# Editing a nanobody against a bacterial carrier domain-containing protein

The target is a bacterial carrier domain-containing protein: MTEILLKIINEILDRNGKESLQTLDVQLSLRNDLGFDSLDLAVLTVKIEDQFGIDIFQNGIVDKVYEIINVVSRSE

The starting nanobody, numbered sequentially rather than by an antibody scheme: QVQLVESGGGLVQPGGSLRLSCAASGFTSSIAIMAWFRQAPGKEREGVSWLRSRRGRTTYVDSVKDRFTISRHNANNTVYLQMNMLKPEDTAIYYCAALARVGYYSSGDYEFYWGQGTQVTVSS

All structures and binding effects here are computed predictions, and none was measured in a laboratory.

1. Is changing the binder's arginine 57 to serine and tyrosine 104 to serine an upgrade? No, it is predicted to be more of a sidegrade. In CDR2, Arg57 forms a salt bridge with Asp55 in a target loop, and serine substitutes a hydrogen bond, which may partly compensate. Position 104, in CDR3, has no steady contact either way. The starting sequence remains the working design.

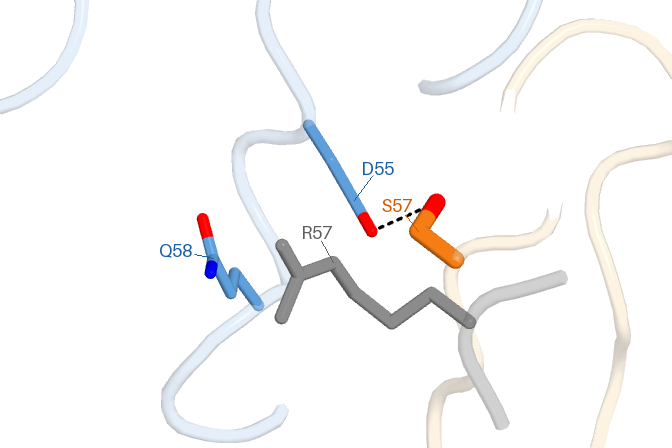
Arginine 57 to serine near target Asp55 and Gln58, with the old side chain gray, the new one orange and target residues blue. Dashes in these pictures mark polar contacts in a single prediction; the discussion ignores those that don't recur across predictions.

2. With arginine 54 to tyrosine and phenylalanine 112 to asparagine, which way does binding move? No directional change is predicted. In CDR2, Tyr54 still lies against target Glu49 but cannot keep arginine's salt bridge. In CDR3, Asn112 retains phenylalanine's contact with target Leu39 and gives up Ala42. These losses appear tolerable, but neither edit is kept.

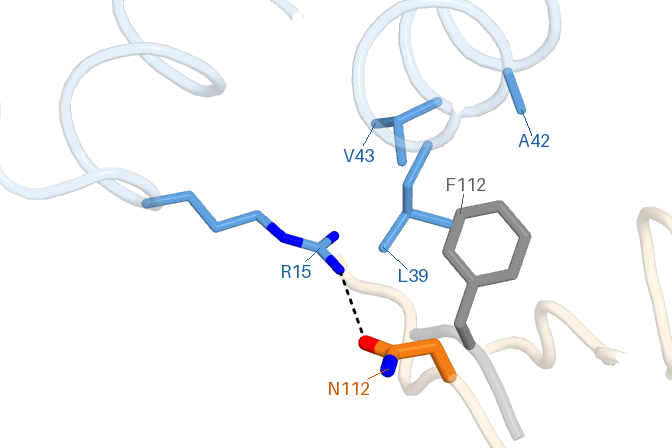
Phenylalanine 112 to asparagine, with target Arg15, Leu39, Ala42 and Val43.

3. Do arginine 57 to glutamate and leucine 99 to methionine hurt or help? Neither, according to the prediction. Glu57 loses the pairing with target Asp55, as expected of an acid. In CDR3, Met99 covers Val43 and Val46 on the target helix as leucine did, but misses Ala42. The binder shifts and finds other contacts, perhaps offsetting the losses. The working design stands.

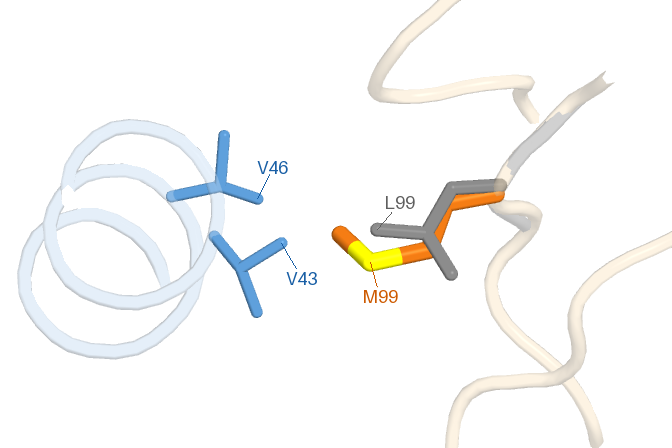
Leucine 99 to methionine by target Val43 and Val46, with the old binder laid onto the new pose.

4. Is a variant with arginine 55 to threonine and arginine 57 to glycine worth synthesizing for tighter binding? Yes, likely: it is predicted to bind better. The binder's position 55, in CDR2, only grazes target Glu49 before and after, while Gly57 gives up the salt bridge and just brushes target Asp55. The contacts do not explain the gain, and neither edit is tested alone. Both enter the working design.

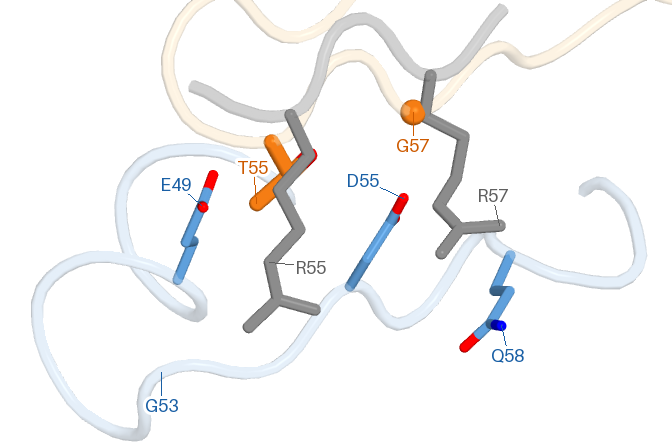
Arginine 55 to threonine and arginine 57 to glycine, with target Glu49, Gly53, Asp55 and Gln58.

5. In which direction do threonine 58 to proline and phenylalanine 112 to methionine push binding? Downward, in the prediction. Beforehand, Thr58 in CDR2 skims target Phe57 and Phe112 rests on target Leu39. The variant cannot be placed reliably on the target, so its contacts are unknown. Proline might distort the CDR2 backbone, though this step cannot separate the edits. Both are dropped.

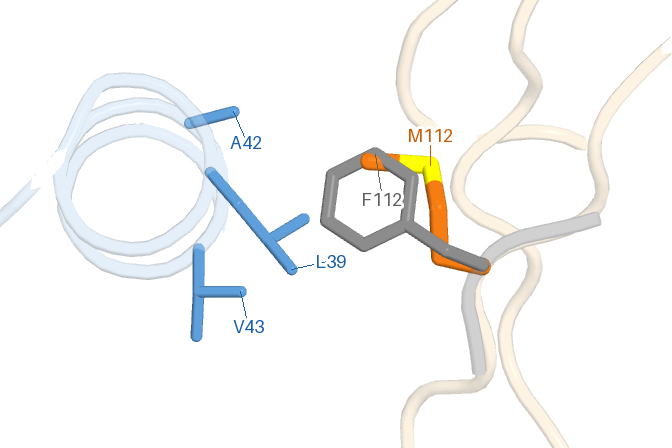
Phenylalanine 112 to methionine, with target Leu39, Ala42 and Val43.

6. Is arginine 52 to serine, with phenylalanine 112 to methionine, an upgrade? No, the model makes it a sidegrade. Arg52 in CDR2 hydrogen-bonds to target Thr45 and forms salt bridges with Glu49 and Asp55. Serine manages only a hydrogen bond to Glu49, but the binder's Trp50 and Thr55 gain bonds to Thr45 and Glu49 respectively, possibly filling in. Met112 keeps the Leu39 contact, which casts suspicion on the proline in step 5. Nothing is carried forward.

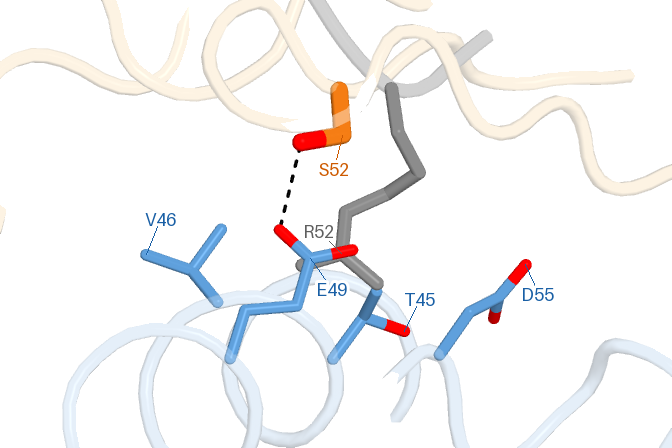
Arginine 52 to serine, with target Thr45, Val46, Glu49 and Asp55.

7. How does binding change with threonine 59 to phenylalanine and tyrosine 105 to asparagine? It is predicted to stay level. Thr59 in CDR2 touches Phe57 and Ile61 in the target loop, whereas the larger ring reaches only Phe57, so extra bulk seems to buy nothing. Position 105, in CDR3, makes no lasting contact with either side chain. The working design is unchanged.

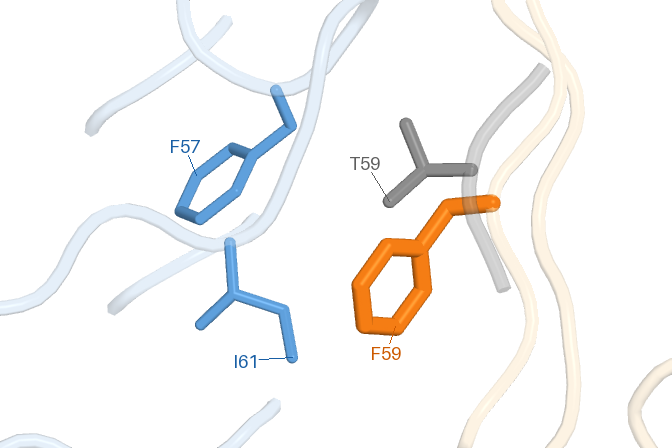
Threonine 59 to phenylalanine, with target Phe57 and Ile61.

8. Do arginine 52 to lysine and tyrosine 105 to phenylalanine help or hurt? Neither is the computed answer. Lysine preserves the positive charge, the salt bridges to target Glu49 and Asp55, and a hydrogen bond to Thr45, making it a plausible stand-in. Phe105, like tyrosine, has no steady partner on the target. The edits are set aside.

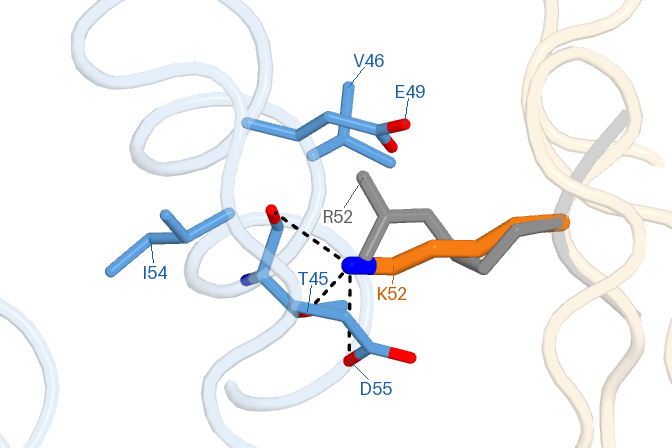
Arginine 52 to lysine, with target Thr45, Val46, Glu49, Ile54 and Asp55.

9. For tighter binding, is arginine 52 to leucine with tyrosine 110 to phenylalanine worth making? Probably not, as predicted binding looks unchanged. Leu52 touches target Glu49 and Asp55 without pairing with their charges. In CDR3, Phe110 loses tyrosine's hydrogen bonds to target Asp50 and Arg15, but stays on Val46 and adds Lys47. These polar links seem dispensable in this design, which stays as it is.

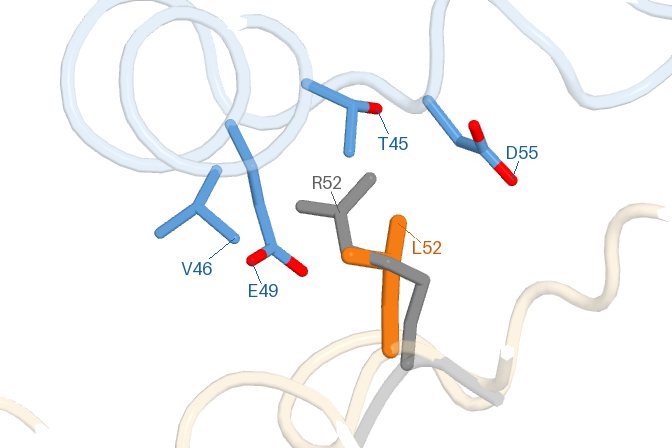
Arginine 52 to leucine, with target Thr45, Val46, Glu49 and Asp55.

10. Where do tyrosine 105 to proline and phenylalanine 112 to methionine push binding? Nowhere; it stays put in the model. Position 105 still makes no steady contact. Met112 again rests on target Leu39, although the framework's Phe37 and Trp114 come away from that residue. Methionine appears an adequate nonpolar substitute, but neither edit is adopted.

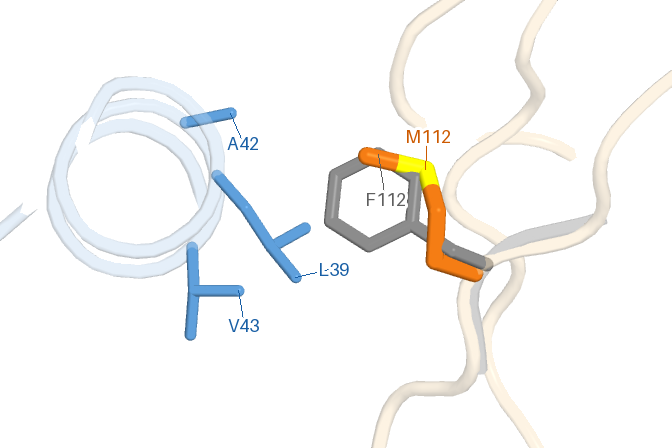
Phenylalanine 112 to methionine beside target Leu39, Ala42 and Val43.

11. Is leucine 99 to glycine, with tyrosine 105 to serine, an upgrade? Yes, and a large one is predicted. Gly99 abandons leucine's contacts with target Val43 and Val46, and Ser105 is no more engaged than tyrosine was. Elsewhere, the binder's Ile33 in CDR1 gains Val43, and Trp50 settles against target Thr45 with a hydrogen bond. Removing bulk may let the helix seat more closely. Earlier neutral results at 105 point toward the glycine, but do not isolate it. Both edits join the working design.

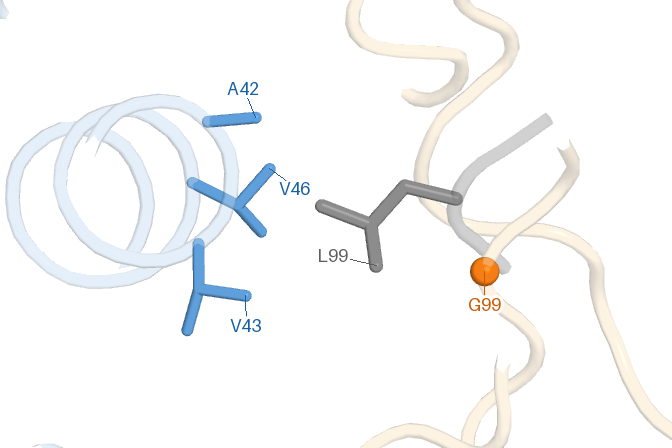
Leucine 99 to glycine, with target Ala42, Val43 and Val46.

12. Which way does binding go with arginine 52 to aspartate and arginine 101 to proline? Sharply downward, by the prediction. Asp52 puts a negative charge beside target Glu49 and Asp55, where arginine made salt bridges. In CDR3, Pro101 forfeits the salt bridge to target Asp50. Since uncharged residues at 52 were tolerated earlier, repulsion is a plausible cause, though the proline may contribute. Neither edit is retained.

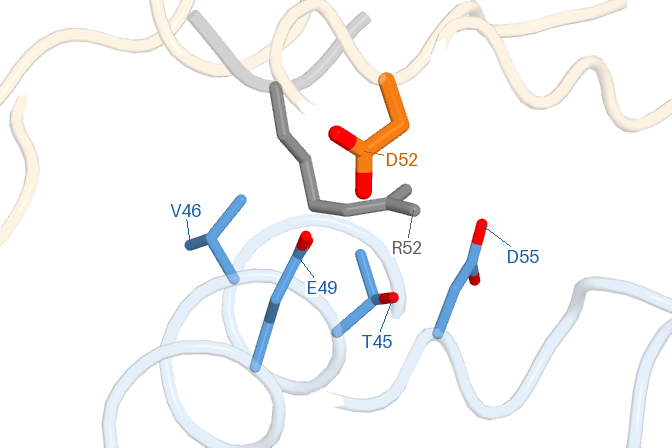
Arginine 52 to aspartate, with target Thr45, Val46, Glu49 and Asp55.

13. Do tryptophan 50 to tyrosine and arginine 101 to tryptophan hurt or help? They are predicted to hurt. Trp50 in CDR2 spans target Leu41, Ala42, Thr45 and Phe57. The smaller tyrosine picks up Ile61 but loses Leu41 and Thr45, hydrogen bond included. Trp101 lies against target Val46 and Asp50 with no charge to pair with the acid. Either loss could matter, and the working design keeps both original residues.

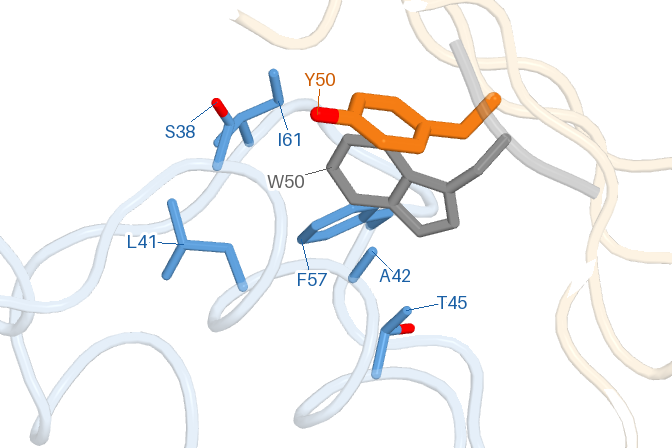
Tryptophan 50 to tyrosine, with target Ser38, Leu41, Ala42, Thr45, Phe57 and Ile61.

14. Is isoleucine 33 to valine with arginine 52 to phenylalanine worth synthesizing for tighter binding? No, it is expected to bind far worse. Ile33 covers target Ala42, Val43 and Val46, while the shorter valine reaches only Val46. Phe52 stays on Thr45 and Val46 without the salt bridges, and Trp50 loses part of its hold on the helix. Lost charge did little in steps 6 and 9, so disrupted packing may matter more, although the working design has since changed. Both edits are discarded.

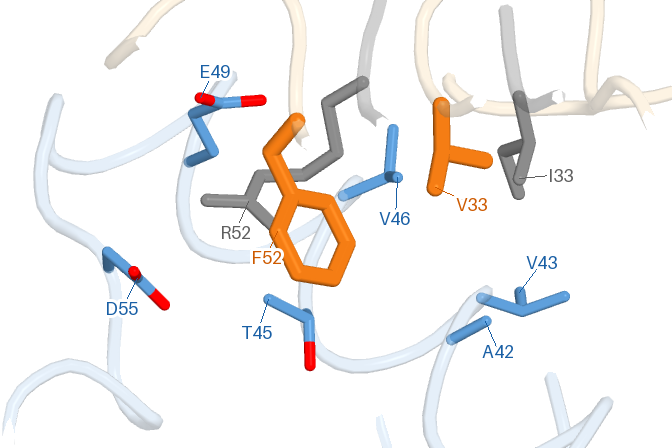
Isoleucine 33 to valine and arginine 52 to phenylalanine, with target Ala42, Val43, Thr45, Val46, Glu49 and Asp55.

15. In which direction do tryptophan 50 to asparagine and glycine 108 to proline push binding? Downward, as modelled. The small, polar Asn50 holds none of tryptophan's contacts. In CDR3, Gly108 makes a backbone hydrogen bond to target Lys47, whereas proline, which lacks an amide hydrogen, only grazes Lys47 and Asp50. The binder also shifts position. Either edit could be responsible, and neither is kept.

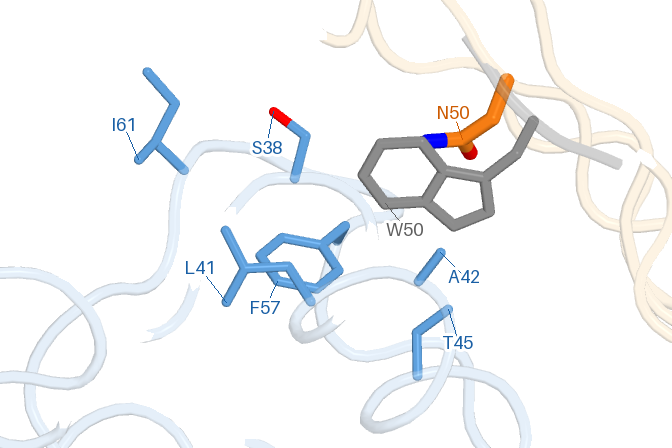
Tryptophan 50 to asparagine, with target Ser38, Leu41, Ala42, Thr45, Phe57 and Ile61.

16. Is threonine 59 to asparagine, with phenylalanine 112 to arginine, an upgrade? No, a downgrade is predicted. Asn59 trades contact with target Phe57 for a hydrogen bond to Asp55. Arg112 keeps Leu39 and forms salt bridges with target Asp37 and Asp40, but loses Val43 and approaches the target's positive Arg15. Repulsion and lost packing may outweigh the new bonds. The working design stands.

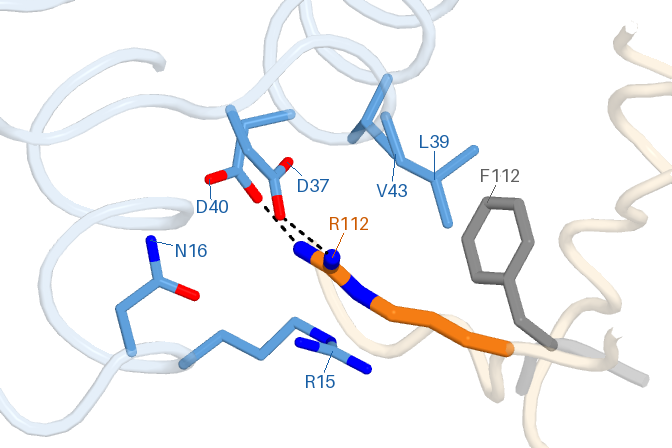
Phenylalanine 112 to arginine, with target Arg15, Asn16, Asp37, Leu39, Asp40 and Val43.

The best design overall comes from step 11 and carries arginine 55 to threonine, arginine 57 to glycine, leucine 99 to glycine and tyrosine 105 to serine. It is predicted to bind far better than the start, with moderate confidence in the modelled interface.

Its sequence: QVQLVESGGGLVQPGGSLRLSCAASGFTSSIAIMAWFRQAPGKEREGVSWLRSRTGGTTYVDSVKDRFTISRHNANNTVYLQMNMLKPEDTAIYYCAAGARVGYSSSGDYEFYWGQGTQVTVSS

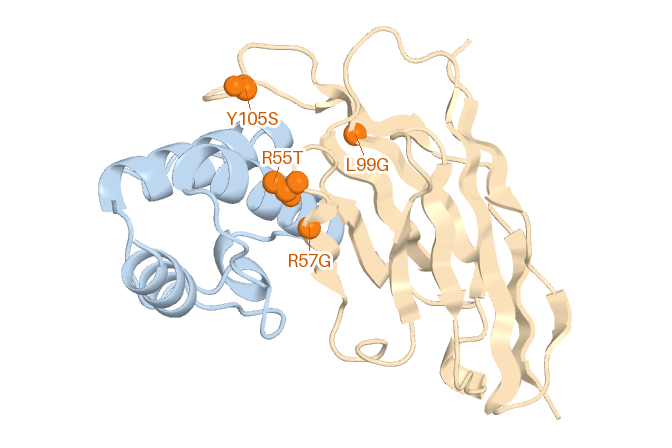
The final complex, with the target pale blue, the binder pale orange and side chains that differ from the start as orange spheres.

What does this target want from a binder? Every step pairs edits, so preferences at single positions are inferences. The predictions favor nonpolar cover for the target helix from Leu39 to Val46, supplied by the binder's Ile33, Phe37, Tyr110 and Phe112. They also favor a large aromatic at 50, where tryptophan bridges that helix and target Phe57. Beside these, they favor small residues, with glycine at 57 and 99 accompanied by threonine at 55 and serine at 105.

Along the target's acidic edge, the favored design places Arg52 against Glu49 and Asp55, and Arg54 and Arg101 against Asp50. Some of these charges proved replaceable in earlier designs, and extra salt bridges do not ensure a predicted gain. The predictions argue against an acid or bulky ring at 52, arginine at 112, smaller side chains at 33 or 50, and proline at 58, 101 or 108.